# Nanobody edits against the N-terminal domain of an IS110-like transposase

The target is the IS110-like N-terminal domain of a transposase from Oscillospiraceae, and the binder is a nanobody. The site is a chemical patchwork. Helical N44, S48, T51 and N81 offer polar groups, V47, A83 and P84 offer small greasy patches, and R45 and D57 carry opposite charges. A binder has to satisfy all three without burying a polar group unpaired.

Every structure and every binding outcome here is computed, not measured, and whether any of these designs really binds is unknown. Numbering is sequential along each chain, not an antibody scheme.

Target: MNPLYVGIDISSSSNVVYFMKPDGTKHSCFPVSNSLDGARLLSNRIVSAITSESLTDLIIGLEATSVYGDSLVCFLREDGNLAPYNKKIHSIPTRLKSSWMLT

Starting nanobody: QVQLVESGGGLVQAGGSLRLSCAASGFTVSTQNMYWYRQAPGKEREWVAAIYRDNDETRYADSVKGRFTISRDNAKNTVYLQMNSLKPEDTAVYYCNVYYQSGGDTGERYWGQGTQVTVSA

Predicted starting complex, target first:
């Protein structure tokens, strides 16, 4: 398994997305809006990164405790753009998310 | 220019087989991940199969596993989808595509025109 790791720090107005490579190094960090446009941007950036890094697996971690978090999870699970990649979507407790983002 | 042209579709009885071809130009198929998608009338386009560039690893949607096989012929710059044990539920327009990055950090998906597959009961 050789995944792109995607961490999403969700807030009411904006979200910060972190991409991490399988070796634990940071790939990129960028904001996305709480909107369909933001979800589509995220999807396209994932495909760009997973393609350029020659990866085939995708692990997404986010805090699914809000209406937007639930909507984003639903979008990502059903997104045909991401379907070719073996994706797993996890709710990450705050303690584990902090450790994951620091590595 | 990146172009993809599908062929090999047609009408077939349930339980039959077809092989679809995707002829590529403007890039080398061995250097890119290649994909098949399909779209039935009134439904969203769905992913069917993938072949990955580095190790030729393949993946399939659950609905086609064990029946469909993706492959490529680098000499002909062509990707294939061998479809066996066809079911009426496989009736769709089949598209091949590539996400192509021309040396930048952004790329685009390119789609073929599609080829119709119709499976009669």
């Amino acid at each position: 398994m050789n995944p792109l790791y995607v961490g999403i720090d969700i807030s009411s107005s904006s979200n910060v997305v972190y991409f991490m490579k399988p070796d634990g190094t940071k790939h990129s960090c960028f904001p996305v809006s709480n909107s369909l446009d933001g979800a589509r941007l995220l999807s396209n950036r994932i495909v760009s990164a997973i393609t350029s890094e020659s990866l085939t697996d995708l692990i997404i971690g986010l805090e699914a405790t809000s209406v937007y978090g639930d909507s984003l999870v639903c979008f990502l699970r059903e997104d045909g753009n991401l379907a070719p990649y073996n994706k797993k979507i996890h709710s990450i407790p705050t303690r584990l998310k902090s450790s994951w983002m620091l590595t | 220019q990146v172009q993809l042209v599908e062929s090999g579709g047609g009408l077939v009885q349930a339980g039959g087989s077809l092989r679809l071809s995707c002829a590529a130009s403007g890039f080398t198929v061995s250097t890119q991940n290649m994909y098949w998608y399909r779209q039935a009338p009134g439904k969203e386009r769905e992913w069917v199969a993938a072949i990955y560039r580095d190790n030729d690893e393949t993946r399939y949607a659950d609905s086609v596993k064990g029946r469909f096989t993706i492959s490529r012929d680098n000499a002909k710059n062509t990707v294939y989808l061998q479809m066996n044990s066809l079911k009426p539920e496989d009736t769709a327009v089949y598209y091949c595509n590539v996400y192509y990055q021309s040396g930048g950090d952004t790329g685009e998906r390119y789609w073929g025109q599609g080829t119709q597959v119709t499976v009669s009961a």

The starting design is the first running best, and each round edits the running best of that moment.

## Round 1: D to Y at position 54, Y to R at position 99

In CDR2, D54 sits only near the target's S54. In CDR3, Y99 packs against V47, S48 and T51. The edits are D to Y at position 54 and Y to R at position 99.

Together they are predicted to impair binding severely, and the running best stays. Neither new side chain settles into a dependable modelled position. A likely factor is the charge that arginine brings to the greasy surface of V47, though the two edits are not separated.

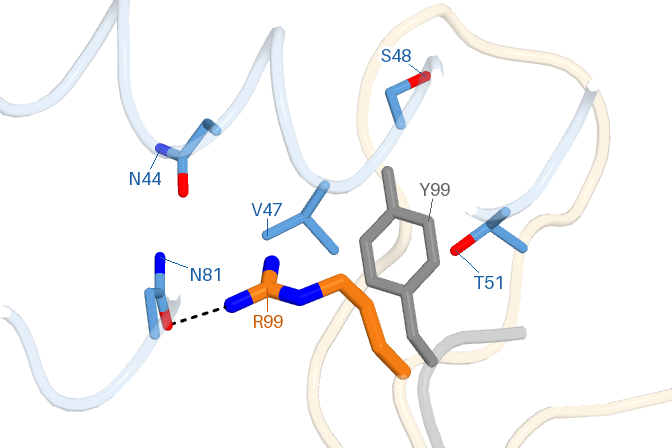
Close-up of Y to R at position 99, with the old side chain gray, the new one orange, and the target's N44, V47, S48, T51 and N81 blue. These views use one predicted model apiece and draw its polar contacts as dashes; the text goes by what most predictions agree on, which may be fewer bonds.

## Round 2: Y to E at position 35, R to F at position 59, Y to L at position 99

Y35 in CDR1 packs on the target's P84 and hydrogen-bonds to Y85. R59 in CDR2 hydrogen-bonds to T56, packs on it, and forms a salt bridge with D57. Y99 is as before. The edits are Y to E at 35, R to F at 59 and Y to L at 99.

Predicted affinity falls steeply, so the running best is unchanged. The model gives no trustworthy contacts for the three replacements. Phenylalanine cannot pair with D57's charge, which may contribute, but the blame cannot be divided.

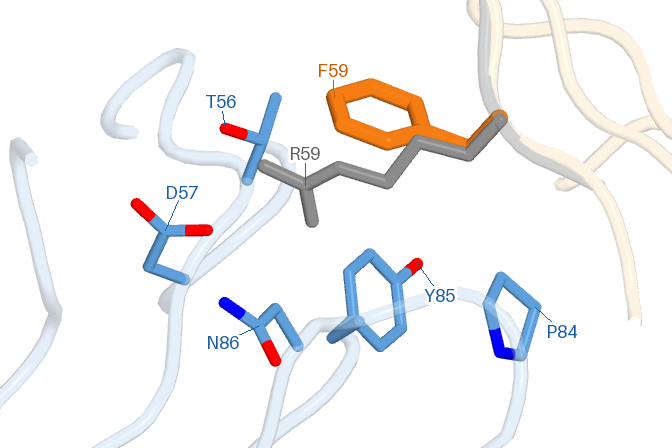
Close-up of R to F at position 59, the variant laid onto the earlier design's pose, with the target's T56, D57, P84, Y85 and N86.

## Round 3: D to Q at position 105, R to K at position 109

Both residues are in CDR3. D105 hydrogen-bonds to the target's S48 through its backbone, and R109 hydrogen-bonds to N81, both side chain and backbone. The edits are D to Q at 105 and R to K at 109.

The pair is predicted to destabilize the complex by a large margin, and the running best stands. No reliable placement emerges for either residue. Lysine keeps the positive charge but has fewer hydrogen-bonding groups than arginine, which may weaken the hold on N81.

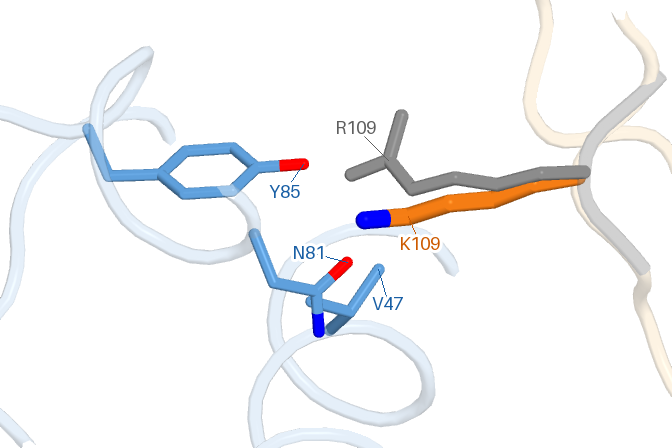
Close-up of R to K at position 109, the variant laid onto the earlier design's pose, with the target's V47, N81 and Y85.

## Round 4: R to W at position 109

This round makes one edit, R to W at position 109, where arginine still hydrogen-bonds to the target's N81.

It is predicted to improve binding greatly and becomes the running best. W109 gives up those hydrogen bonds and packs on V47 and N81. Nearby, Y99 gains hydrogen bonds to N44 but loses its packing on T51. The likely reason is that a broad aromatic ring covers greasy V47 better than a charged chain does.

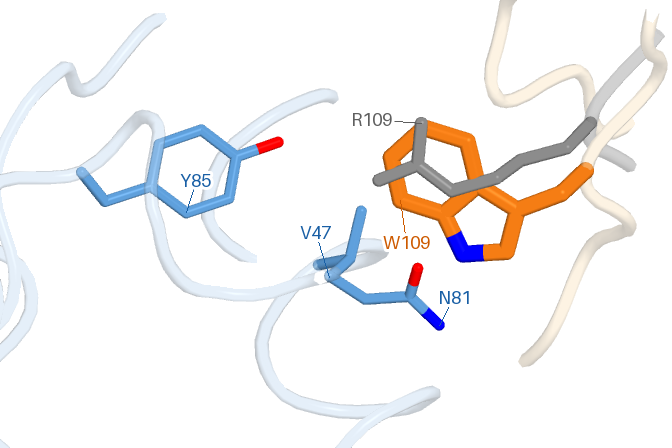
Close-up of R to W at position 109, with the target's V47, N81 and Y85.

## Round 5: N to T at position 33, Y to F at position 99, T to Y at position 106

N33 in CDR1 lies just within reach of the target's T51. Y99 hydrogen-bonds to N44 and packs on N44, V47 and S48, while T106 packs on N44. The edits are N to T at 33, Y to F at 99 and T to Y at 106.

Predicted affinity rises clearly, and all three edits carry forward. F99 keeps the packing but loses the hydrogen bonds, T33 sits near T51 and Y85, and Y106 reaches L41 as well as N44. The larger ring at 106 may help by adding contact, but no single edit can claim the gain.

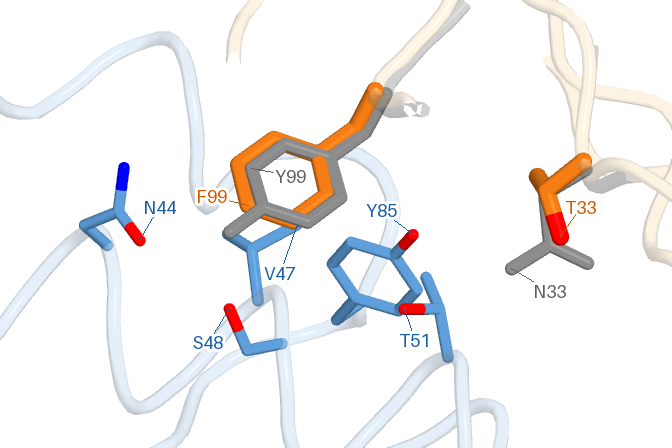
Close-up of Y to F at position 99 and N to T at position 33, with the target's N44, V47, S48, T51 and Y85.

## Round 6: A to V at position 50, F to Y at position 99, Y to P at position 106

A50 in CDR2 grazes the target's P84, F99 packs on N44, V47 and S48, and Y106 packs on L41 and N44. The edits are A to V at 50, F to Y at 99 and Y to P at 106.

Predicted binding is essentially unchanged, and the running best is kept. V50 now packs on P84 and Y99 regains a hydrogen bond to N44, but P106 has only slight contact with N44 and S48, and R59 loses its salt bridge with D57. Gains and losses may simply offset one another.

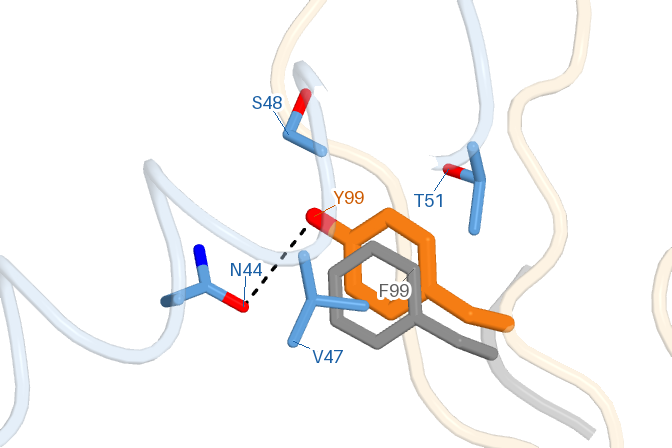
Close-up of F to Y at position 99, with the target's N44, V47, S48 and T51.

## Round 7: Y to F at position 35, R to L at position 53, F to Y at position 99

Y35 packs on the target's P84 and Y85 and hydrogen-bonds to Y85. R53 in CDR2 lies close to T51, S52 and S54, and F99 packs as before. The edits are Y to F at 35, R to L at 53 and F to Y at 99.

The trio is predicted to impair binding strongly, leaving the running best in place. F35 keeps only P84, L53 is left near S54 alone, and Y99 gains hydrogen bonds to N44. Losing the hydroxyl at 35, and with it the bond to Y85, is one plausible cost among several changes.

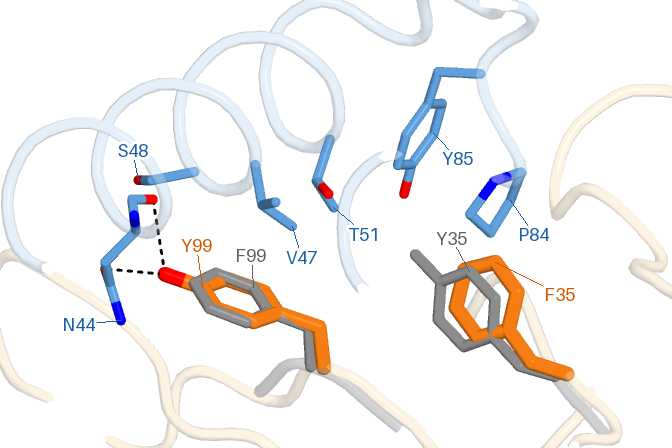
Close-up of F to Y at position 99 and Y to F at position 35, with the target's N44, V47, S48, T51, P84 and Y85.

## Round 8: Q to L at position 101

Q101 in CDR3 packs on the target's S48 and hydrogen-bonds to T51. The only edit is Q to L at position 101.

It is predicted to destabilize the complex to a moderate but clear degree, and the running best remains. L101 packs on S48, T51 and S52 without the hydrogen bond. Among three hydroxyl-bearing residues, the extra greasy contact may not repay the lost polar one.

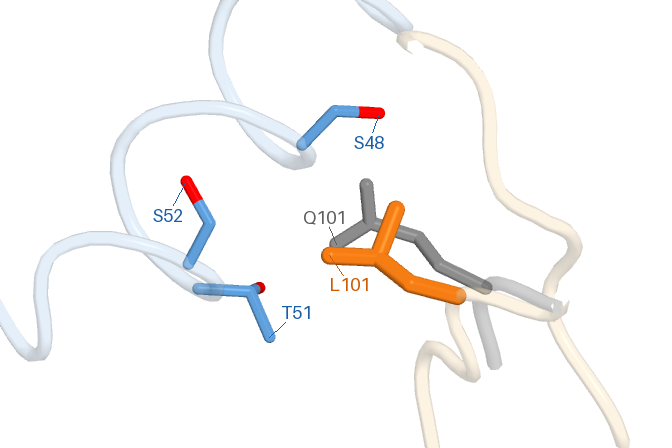
Close-up of Q to L at position 101, with the target's S48, T51 and S52.

## Round 9: R to S at position 53, Q to T at position 101

R53 is still close to the target's T51, S52 and S54, and Q101 still holds S48 and T51. The edits are R to S at 53 and Q to T at 101.

Predicted affinity drops heavily, and the running best holds. S53 stays near T51 and S54, while T101 has only a faint contact with S48. Both replacements are shorter, so lost reach is a reasonable guess.

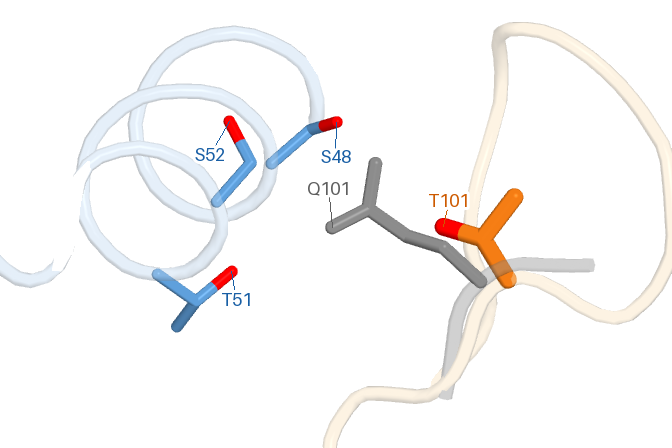
Close-up of Q to T at position 101, with the target's S48, T51 and S52.

## Round 10: R to S at position 53, R to Y at position 59, D to W at position 105

R53 is as before. R59 hydrogen-bonds to the backbones of the target's T56 and P84 and pairs with D57. D105 packs on R45, forms a salt bridge with it, and makes backbone hydrogen bonds to R45 and S48. The edits are R to S at 53, R to Y at 59 and D to W at 105.

Together they are predicted to impair binding drastically, and the running best stays. None of the three new residues has a clear modelled position. The set removes both charges that pair with the target, a likely but unisolated cause.

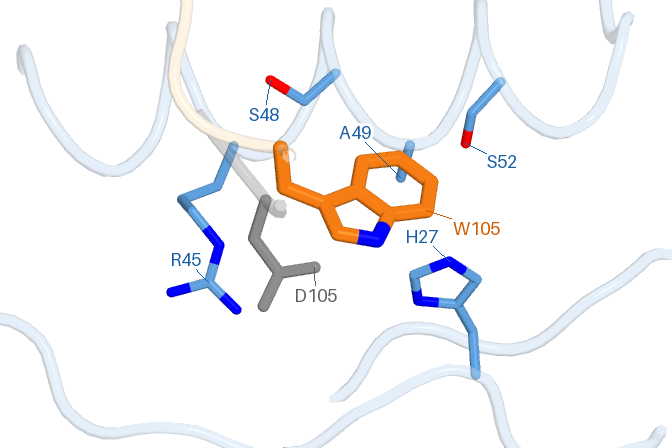
Close-up of D to W at position 105, the variant laid onto the earlier design's pose, with the target's H27, R45, S48, A49 and S52.

## Round 11: Q to D at position 101, W to E at position 109

Q101 holds the target's S48 and T51, and W109 packs on V47 and N81. The edits are Q to D at 101 and W to E at 109.

The complex is predicted to be far less stable, so nothing is carried forward. The binder shifts to a different pose, where E109 forms a salt bridge with R45 and D101 merely nears N44. An acid cannot supply the greasy packing that W109 gives V47, and the new charge pair apparently does not compensate.

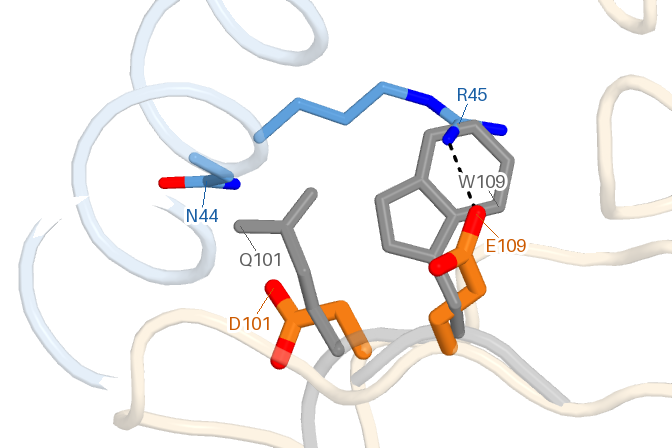
Close-up of Q to D at position 101 and W to E at position 109, the old binder laid onto the new pose, with the target's N44 and R45.

## Round 12: F to L at position 99, D to S at position 105, Y to F at position 106

F99 packs on the target's N44, V47 and S48, D105 pairs with R45, and Y106 packs on L41 and N44. The edits are F to L at 99, D to S at 105 and Y to F at 106.

Predicted affinity falls a long way, and the running best is retained. L99 touches the same three residues, S105 finds no steady partner, and F106 moves to R45. R59 also loses its salt bridge with D57. Removing the acid that faces R45 is a likely contributor, though the edits remain entangled.

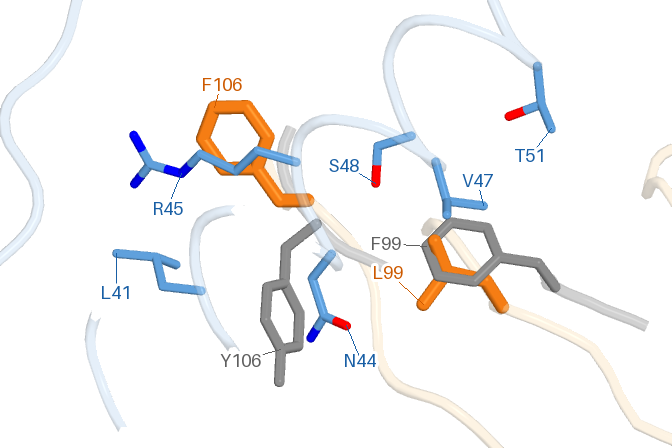
Close-up of F to L at position 99 and Y to F at position 106, with the target's L41, N44, R45, V47, S48 and T51.

## Round 13: F to V at position 99

Here F99, packed on the target's N44, V47 and S48, changes alone: F to V at position 99.

The edit is predicted to impair binding severely, and the running best stands. V99 has no dependable modelled contacts. Valine is smaller and has no ring, so it probably cannot cover the same surface.

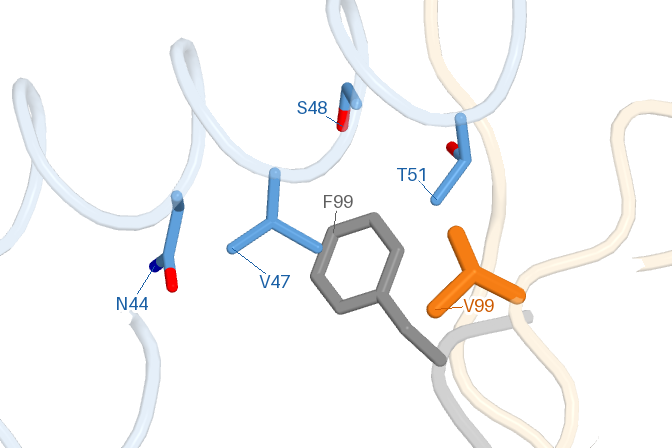
Close-up of F to V at position 99, with the target's N44, V47, S48 and T51.

## Round 14: R to Y at position 53, R to K at position 59, F to Y at position 99

R53 lies near the target's T51, S52 and S54, R59 pairs with D57, and F99 packs on the helix. The edits are R to Y at 53, R to K at 59 and F to Y at 99.

This combination is predicted to destabilize the complex greatly, with no change to the running best. The model leaves all three positions unresolved. Lysine keeps the charge at 59, so charge alone is evidently not enough in this company, and the contacts do not show which edit matters most.

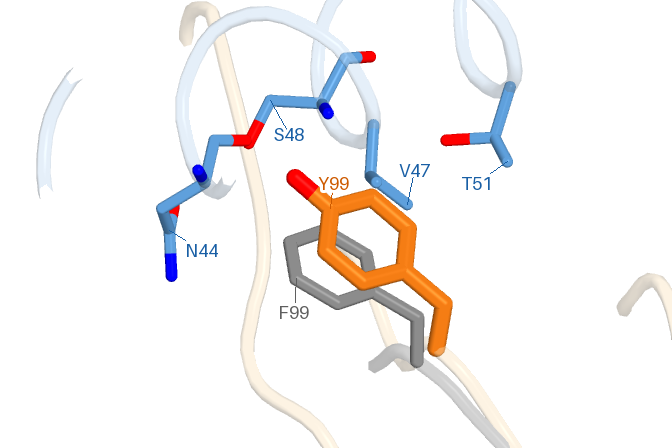
Close-up of F to Y at position 99, the variant laid onto the earlier design's pose, with the target's N44, V47, S48 and T51.

## Round 15: Y to F at position 52, Q to L at position 101

Y52 in CDR2 packs on the target's T56 and Y85 and hydrogen-bonds to the backbone of P84. Q101 packs on S48 and hydrogen-bonds to T51. The edits are Y to F at 52 and Q to L at 101.

The pair is predicted to improve binding clearly and becomes the running best. F52 keeps its packing without the hydrogen bond, and L101 packs on S48, T51 and S52. R53 gains a hydrogen bond to the backbone of T51. Since Q to L alone did worse against the same running best, Y to F at 52 appears to make the difference alongside L101, but the contacts do not explain why.

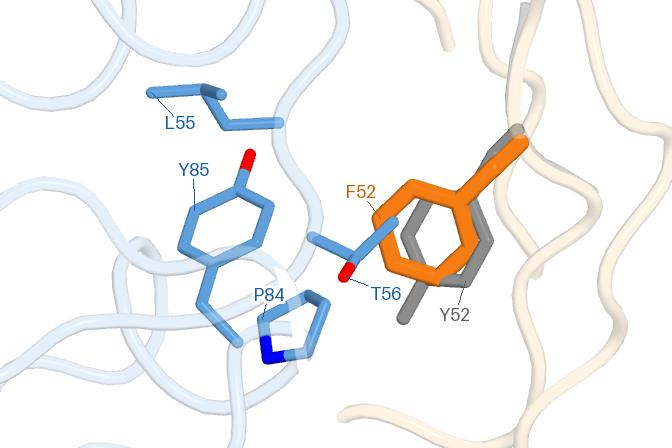
Close-up of Y to F at position 52, with the target's L55, T56, P84 and Y85.

## Round 16: R to Q at position 59, L to S at position 101, G to M at position 107

R59 hydrogen-bonds to the backbones of the target's T56 and P84, packs on T56 and pairs with D57. L101 packs on S48, T51 and S52. G107 makes backbone hydrogen bonds to N44 and S48. The edits are R to Q at 59, L to S at 101 and G to M at 107.

Predicted affinity collapses, and the running best is untouched. No new contact can be read with confidence. Glutamine is neutral and cannot form the salt bridge with D57, which probably contributes, but the three effects are not separable.

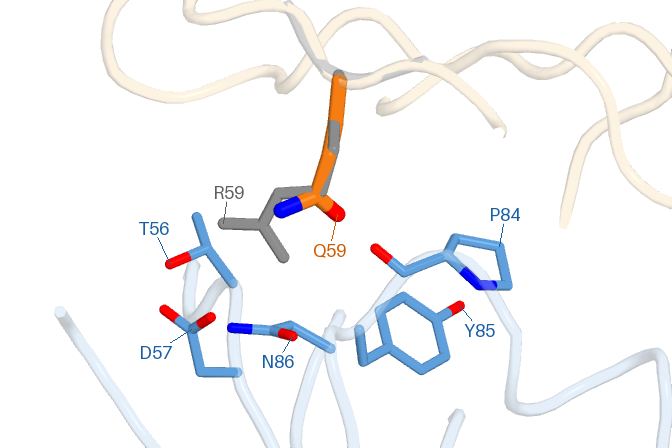
Close-up of R to Q at position 59, the variant laid onto the earlier design's pose, with the target's T56, D57, P84, Y85 and N86.

## The overall best design

The best design is the one from round 15, predicted to bind far better than the start. It carries T33, F52, F99, L101, Y106 and W109.

Final nanobody: QVQLVESGGGLVQAGGSLRLSCAASGFTVSTQTMYWYRQAPGKEREWVAAIFRDNDETRYADSVKGRFTISRDNAKNTVYLQMNSLKPEDTAVYYCNVFYLSGGDYGEWYWGQGTQVTVSA

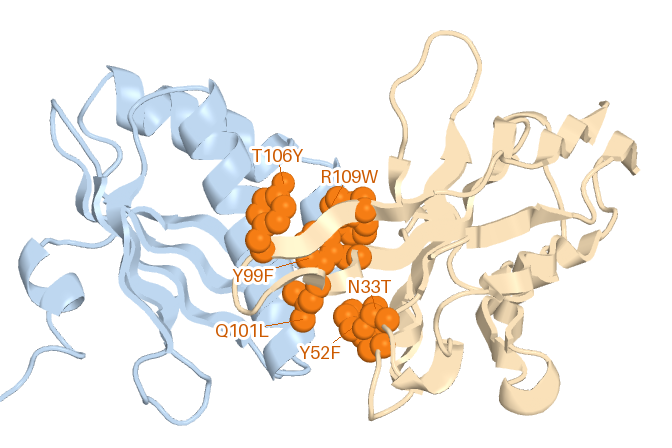
The whole final complex, target pale blue and binder pale orange, with the side chains that differ from the start as orange spheres.

## What this target wants from a binder

The predictions favor a greasy, aromatic CDR3 against the target's helix. Position 109 gives the clearest lesson: tryptophan, tested alone, brings a large gain by packing on V47 and N81. Position 99 wants an aromatic ring over N44, V47 and S48. Valine alone fails there, and leucine and arginine fail in company. Phenylalanine and tyrosine are not cleanly separated.

Around that core, the predictions favor keeping the charges matched. An arginine at 59 faces D57, and an aspartate at 105 faces R45. Every set that replaces either one does far worse, but always with other edits, and one near-neutral round lost the D57 salt bridge, so its exact worth is uncertain. Y35, which contacts P84 and Y85, and R53, near T51 and S54, also look worth keeping, with the same doubt.

Position 101 depends on its surroundings: leucine is unfavorable alone but part of the best design beside F52. What to avoid is a charge against V47, a small side chain at 99, and, more tentatively, the loss of the charges at 59 and 105.